Nanobody mutations against a clostridial ribonuclease P protein

The nanobody covered a patch of the ribonuclease P protein component from Clostridia made of an exposed β-strand, part of a neighboring strand and parts of two helices. No binding was measured: every structure was computed, and every outcome was inferred from those predictions.

Target sequence: MRINTLKRNKEFRYVYGRGNSLTTRNLVLVFLKRKSGGLRPGFSISKKIGGAVERNRLRRQLKAAYQEILKKYTVGNYHIIFIARQPIREAKFETMLRDMKTLMKKSGILGQKIPQGNKD

Starting nanobody sequence: QVQLQESGGGLVQPGGSLRLSCAASGDIRSLKEMGWYRQSPGKQRELVATIFSDGVTLHVYSVKGRFTISRENAKNAWYLQMNSLKPEDTGVYYCHARSRGGRDSWGQGTQVTVSS

Computed backbone of the complex, before any changes:
């Protein structure tokens, strides 16, 4: 399944210039509320984090964590950017997921929890 | 009730720096949120930055990259490092705390003036 990401440099610059930020050890979230259009994320991993192979691995893991969260929560209309910080290189997936969920909750992006039970 | 007292305000030239301190009368580990607001003449008090009990920080877009909130649990204090100050940063800066029960506490405010 494809994520509807921010794609153009001007979209990234607009969010950067107008969005507030929340910061954990591993991640920064820049978030900008919109009137419509649902949630659109960008993922920014600097060359200082690592080589191309490592950055692609981290991007894949961040997208996977994002998709896990979206399975469990409704979302508001936001354009957002996740920015990797240096310690993320050593973070386990569970830590990335926890950090991302915390940032998305504190920003007001996450709404109601979607029921996960499967009993008949 | 937690009592809060600001210090570190003053007059500074554009591009300069100031460090604000907020001293709390009690253990800040019992607080959910610790932050800074500012109020310019004729405007409403606005959020500048918050640090949460779990260490997450929030900075508003207008100070992002220039201001940094931090805390020191052992001293029951939190700080706002303000770099690259601009005239539009001029105002009264208030420290703010929110308890886990949702009660807000405010300091008296400290004046920051950025002018040539």
């Amino acid at each position: 399944m494809r994520i509807n990401t921010l794609k153009r440099n001007k979209e990234f610059r607009y969010v950067y210039g107008r969005g507030n930020s929340l910061t954990t050890r591993n991640l920064v979230l820049v978030f900008l509320k919109r009137k419509s259009g649902g949630l659109r994320p960008g993922f920014s991993i600097s060359k200082k984090i690592g080589g191309a192979v490592e950055r692609n691995r981290l991007r894949r893991q961040l997208k996977a964590a994002y998709q896990e969260i979206l399975k469990k929560y409704t979302v508001g209309n936001y354009h957002i950017i996740f920015i990797a910080r240096q310690p993320i290189r050593e973070a386990k997936f569970e830590t990335m997921l926890r950090d991302m969920k915390t940032l998305m909750k504190k920003s007001g992006i996450l709404g109601q929890k979607i029921p996960q039970g499967n009993k008949d | 009730q937690v009592q809060l007292q600001e210090s570190g305000g003053g007059l500074v030239q554009p591009g300069g720096s100031l460090r604000l301190s907020c001293a709390a009368s009690g253990d800040i580990r019992s607080l959910k949120e610790m932050g800074w607001y500012r109020q310019s003449p004729g405007k409403q008090r606005e959020l500048v930055a918050t640090i949460f009990s779990d260490g997450v920080t929030l900075h508003v877009y207008s100070v992002k990259g220039r201001f940094t909130i931090s805390r020191e649990n052992a001293k029951n204090a939190w700080y706002l490092q303000m770099n690259s100050l601009k005239p539009e940063d001029t105002g009264v800066y208030y420290c703010h705390a929110r308890s886990r029960g949702g009660r807000d506490s405010w300091g008296q405010g400290t004046q920051v003036t950025v002018s040539s």

Numbering runs sequentially along each chain and follows no antibody scheme. In the starting model, the binder's CDR2 lay along the exposed strand, with backbone hydrogen bonds from Thr57 to target Thr23 and from His59 to target Ser21. Binder Phe52, Asp54 and Val56 gathered around target Lys106 on one helix, and Leu58 rested on target Leu22 and Phe31. From the framework, Val60, Tyr61 and Lys64 met the target between Tyr16 and Asn20. Each trial mutated the best design up to that point, called the parent, and was compared with it.

The first trial combined L31F and L58F. Binder Leu31, in CDR1, had no lasting contact with the target, whereas Leu58 lay against target Leu22 and Phe31. These mutations greatly weakened predicted binding, and the variant could not be placed reliably on the target. A rigid ring may have been too bulky at position 58, but the CDR1 change could also have been responsible. The starting design remained the parent.

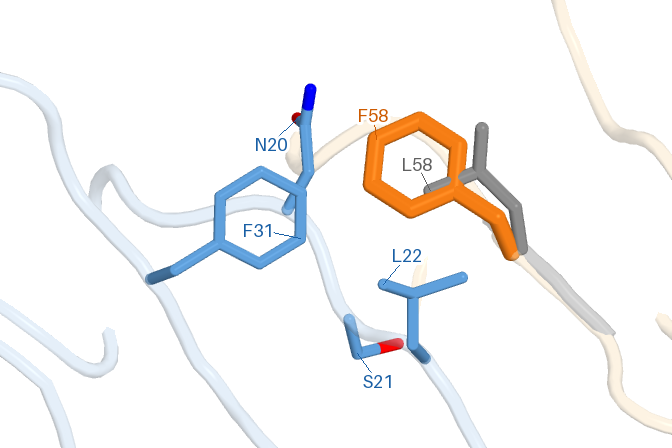
L58F overlaid on the parent's pose near target Asn20, Ser21, Leu22 and Phe31, with the old side chain in gray, the new one in orange and target residues in blue. The close-ups each come from a single predicted structure, whose polar contacts are dashed; the discussion ignores those that don't recur across predictions.

The next trial paired G55R with H59S in CDR2. Gly55 only grazed target Thr23, and His59 was hydrogen bonded to target Ser21, backbone to backbone. The predicted effect on binding was strongly detrimental, and no dependable complex emerged. Arginine might have restricted the loop or been repelled by this basic target, and serine might have supported the strand pairing less well, but the two effects could not be separated.

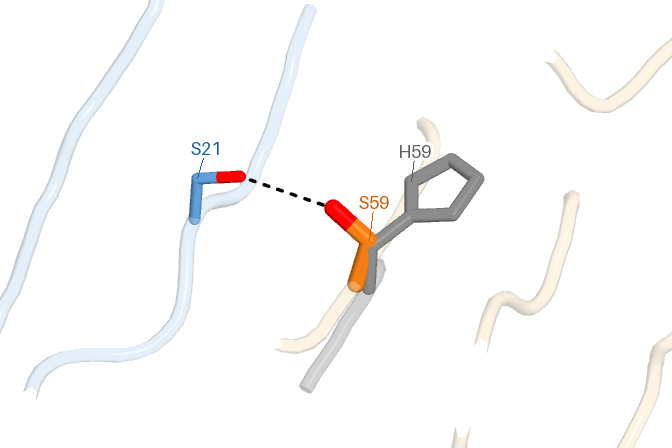
H59S in the binder, beside target Ser21.

S30R changed a CDR1 serine that made no consistent contact with the target. This variant was predicted to be a much weaker binder than the parent, with an uncertain position on the target. The contacts did not explain the loss, though it showed that a residue outside the modelled interface was not necessarily free to change.

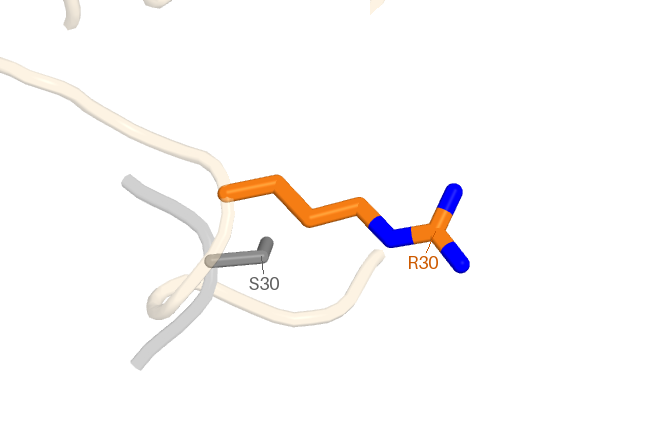
S30R in the binder, with no target residue near enough to be drawn.

F52D replaced the CDR2 ring that leaned against target Lys106. The mutation sharply weakened modelled binding and left the docking unresolved. An acid near a lysine can look attractive, but much of a lysine side chain is hydrocarbon. The ring probably gave that part a broad surface to lie on, which a short, charged aspartate could not supply.

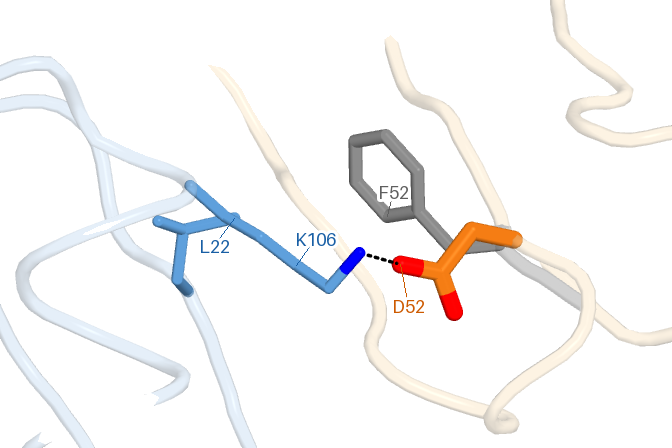
F52D in the binder, with target Leu22 and Lys106.

D54N altered the CDR2 aspartate that formed a salt bridge with target Lys106. Its computed effect on binding was very unfavorable, and no trustworthy arrangement of the two proteins was found. Asparagine is almost the same size and shape as aspartate but is neutral, so the loss of the charge pair was the likely cause.

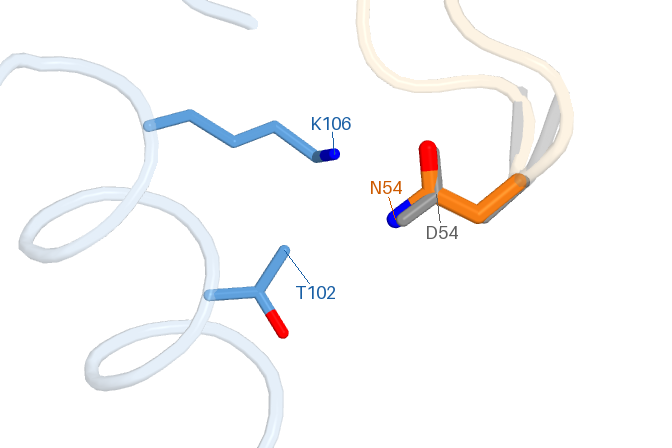
D54N overlaid on the parent's pose, with target Thr102 and Lys106.

V56T and L58F were then tried together. Binder Val56 touched target Leu22 and Lys106, and Leu58 shared Leu22 while also reaching target Phe31. The variant was expected to bind far more weakly than the parent, and its placement was unreliable. Threonine may have put a hydroxyl into a nonpolar contact, or phenylalanine may have crowded the target strand. Neither mutation could be blamed individually.

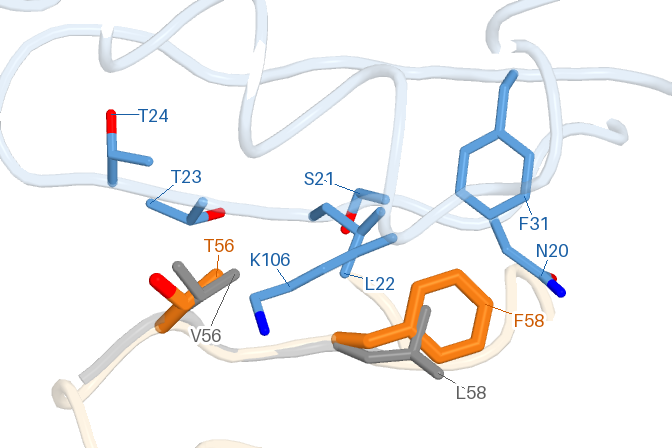
V56T and L58F overlaid on the parent's pose, with target Asn20 through Thr24, Phe31 and Lys106.

T57I changed the CDR2 residue whose backbone paired with target Thr23. It greatly weakened predicted binding, and the model settled on no clear complex. Isoleucine can make the same backbone bond, so that contact did not account for the result. Threonine's smaller size or its hydroxyl may have suited the position better.

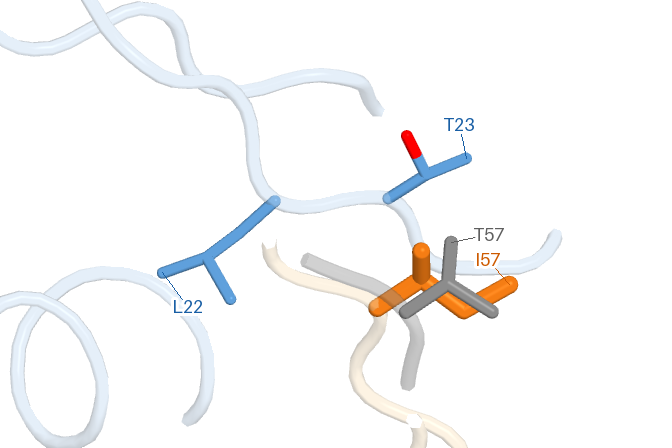
T57I overlaid on the parent's pose, with target Leu22 and Thr23.

Another trial joined S30R, at the CDR1 position with no regular target contact, to L58F, at the leucine resting on target Leu22 and Phe31. The predicted effect was again strongly detrimental, with no well-defined docking. S30R had caused a large loss by itself, so this said little about phenylalanine at position 58, beyond its failure to rescue the variant.

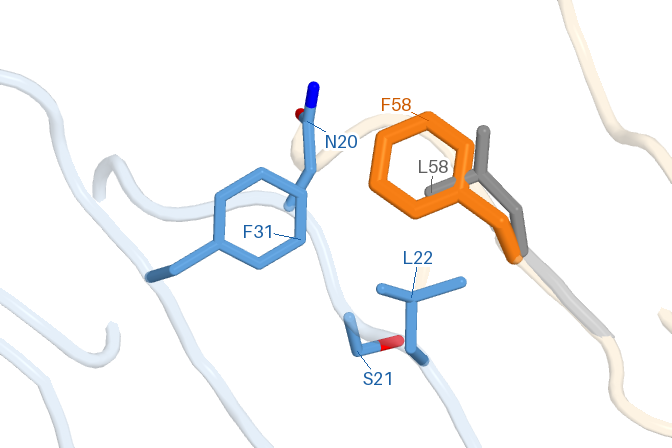
L58F overlaid on the parent's pose, with target Asn20, Ser21, Leu22 and Phe31.

L58H and H59L exchanged two neighbors in CDR2. Leu58 had touched target Leu22 and Phe31, and His59 had paired with the backbone of target Ser21. This variant was modelled as a far weaker binder and could not be positioned with any certainty. Adjacent side chains in a strand point in opposite directions, so the swap probably changed both faces of this segment, and either change could have done the harm. The parent was still the starting design.

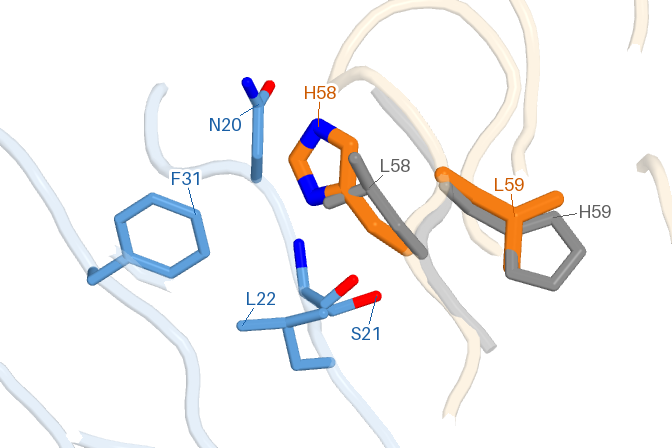
L58H and H59L overlaid on the parent's pose, with target Asn20, Ser21, Leu22 and Phe31.

L58K put a lysine in place of the same leucine that lay on target Leu22 and Phe31. The mutation strengthened predicted binding. Lys58 kept the contact with Leu22 but no longer touched Phe31. Its long hydrocarbon stem could plausibly cover Leu22 while the charged tip stayed in water, which may suit a partly exposed position. No new salt bridge or hydrogen bond appeared, so the contacts did not fully explain the gain. The L58K variant became the parent.

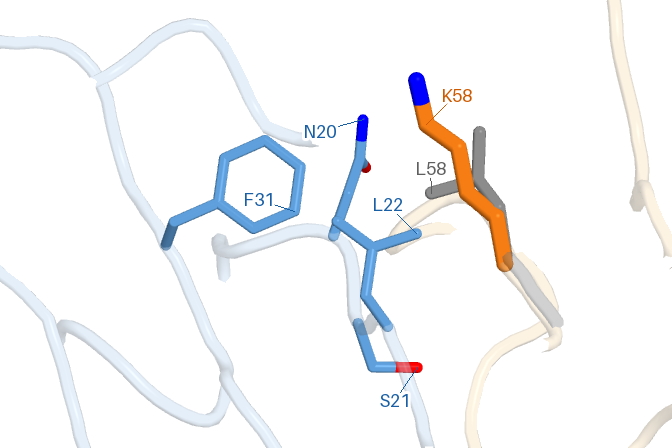
L58K in the binder, with target Asn20, Ser21, Leu22 and Phe31.

G55S and H59T were made on this parent, in which Gly55 brushed target Thr23 and His59 bonded to the backbone of target Ser21. Their computed effect on binding was detrimental. Ser55 still made only marginal contact with Thr23, while Thr59 kept the backbone bond and added another hydrogen bond to Ser21. That extra bond did not yield a better design, and the contacts gave no reason for the decline, which could have come from either position. Both mutations were dropped.

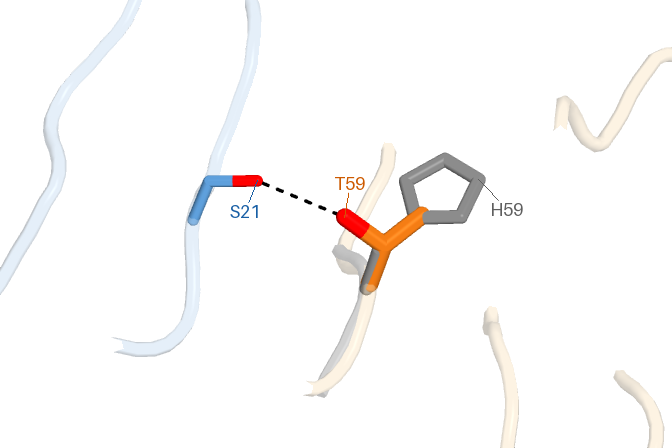
H59T in the binder, beside target Ser21.

T57I was tried again, now alongside Lys58, at the threonine paired with the backbone of target Thr23. The variant was predicted to be a weaker binder than the parent. This time the complex was defined, and Ile57 retained the backbone bond. Losses in both backgrounds suggested that the threonine side chain itself mattered, perhaps by helping the loop hold its shape. Thr57 stayed.

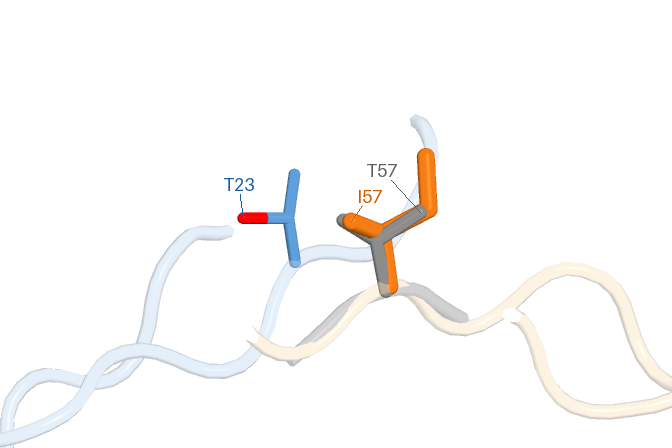
T57I in the binder, beside target Thr23.

K58M replaced the binder lysine lying against target Leu22. It severely weakened modelled binding, and the nanobody's position became uncertain. Methionine is also long and flexible but has no charge, so a nonpolar chain reaching Leu22 was apparently not enough. This pointed to a role for the lysine's amino group, although no target partner for it was evident.

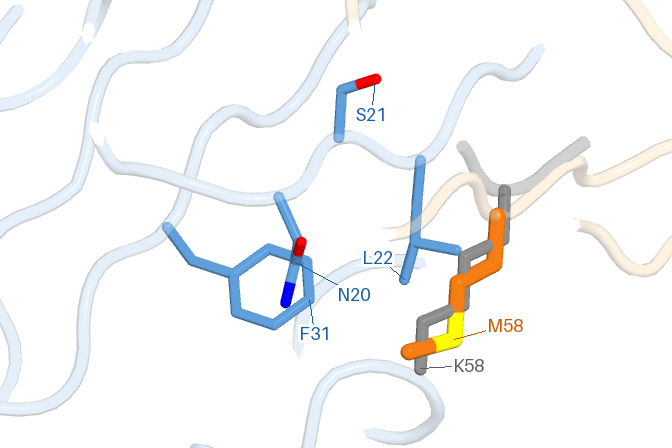
K58M in the binder, with target Asn20, Ser21, Leu22 and Phe31.

F52Y and G55D came together in CDR2, where Phe52 leaned on target Lys106 and Gly55 just reached target Thr23. The predicted effect on binding was favorable. Tyr52 maintained the contact with Lys106, and Asp55 remained at the fringe of Thr23. Tyrosine preserved the ring that aspartate had removed at position 52, and an extra negative charge may have suited the basic target. With no new contact at either position and neither mutation tested alone, the gain could not be assigned. Both were carried forward with Lys58 as the new parent.

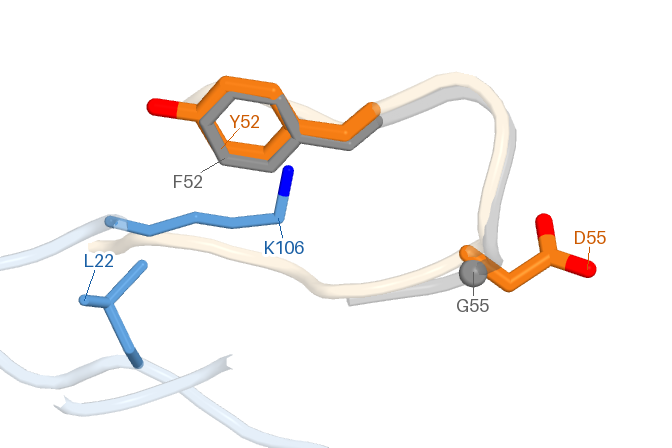
F52Y and G55D in the binder, with target Leu22 and Lys106.

K58S shortened the side chain that rested on target Leu22. The variant was expected to be a much weaker binder than the parent. Ser58 still touched Leu22 and even formed a hydrogen bond to the backbone of target Ser21. That bond apparently could not make up for losing the length and charge of lysine, and Lys58 was kept.

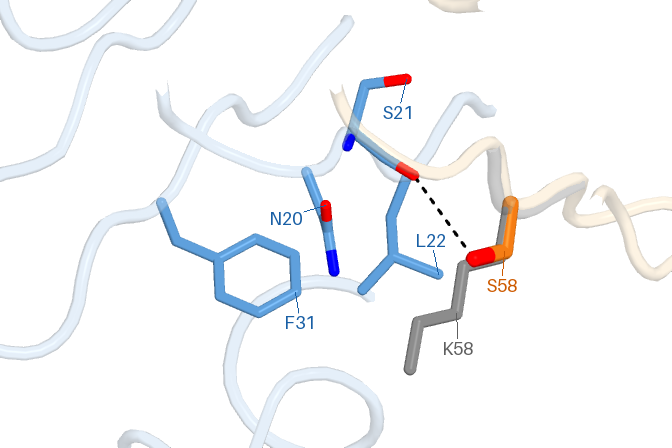
K58S in the binder, with target Asn20, Ser21, Leu22 and Phe31.

V56G was combined with K58V. In this parent, Val56 touched target Lys106 and Lys58 touched target Leu22. The mutations greatly weakened predicted binding, and no credible docking remained. Glycine removed the side chain next to Lys106 and probably loosened the loop, while valine lacked the reach and charge of lysine. Either could have caused the loss, and neither was kept.

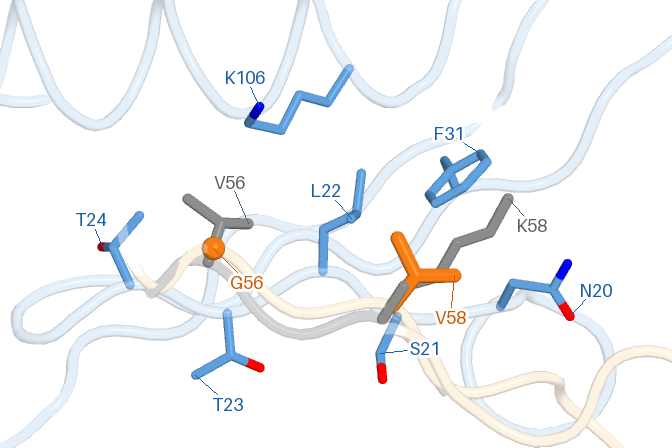
V56G and K58V overlaid on the parent's pose, with target Asn20 through Thr24, Phe31 and Lys106.

The best design overall carried F52Y, G55D and L58K. It was predicted to bind far better than the starting nanobody, although confidence in its modelled interface was only moderate.

Final nanobody sequence: QVQLQESGGGLVQPGGSLRLSCAASGDIRSLKEMGWYRQSPGKQRELVATIYSDDVTKHVYSVKGRFTISRENAKNAWYLQMNSLKPEDTGVYYCHARSRGGRDSWGQGTQVTVSS

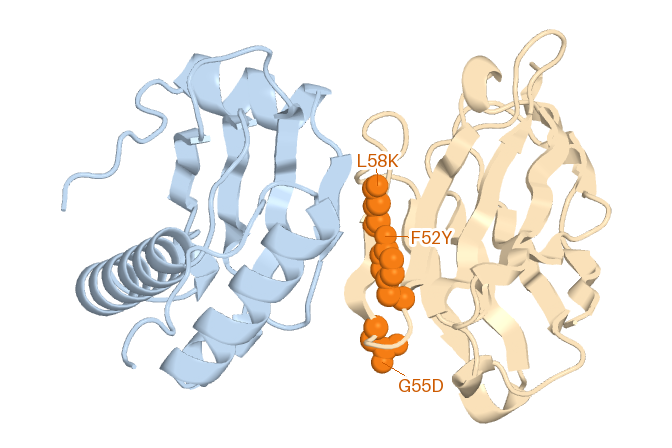
The whole final complex, with the target in pale blue, the binder in pale orange and the side chains that differ from the start as orange spheres.

The predictions favored a binder that paired its CDR2 backbone with the target's exposed strand and surrounded target Lys106. Around that lysine, they favored an aromatic ring at binder position 52, a negative charge at 54 and valine at 56, although the valine was never changed alone. Aspartate at 55 was favorable in company with Tyr52. Along the strand, threonine was preferred to isoleucine at 57, opposite target Thr23, and no variant replacing His59, opposite target Ser21, improved on its parent. Over target Leu22, the long, charged lysine at 58 did better than leucine and far better than methionine or serine.

The framework completed the interface and was never varied. Binder Val60 lay against target Asn20, and Tyr61 rested on target Arg18 and Gly19 with a backbone hydrogen bond to Asn20. Binder Lys64 bonded to the backbone of target Tyr16 and Gly19 and touched target Ser21 and Val30.

The predictions argued against trading the ring at 52 for an acid, neutralizing Asp54, shortening or neutralizing Lys58, and placing arginine at 30. Phenylalanine, histidine and valine at 58 appeared only in poorly performing double mutants, so the case against them was less direct. An added hydrogen bond to target Ser21 was not enough to improve predicted binding in either variant that made one.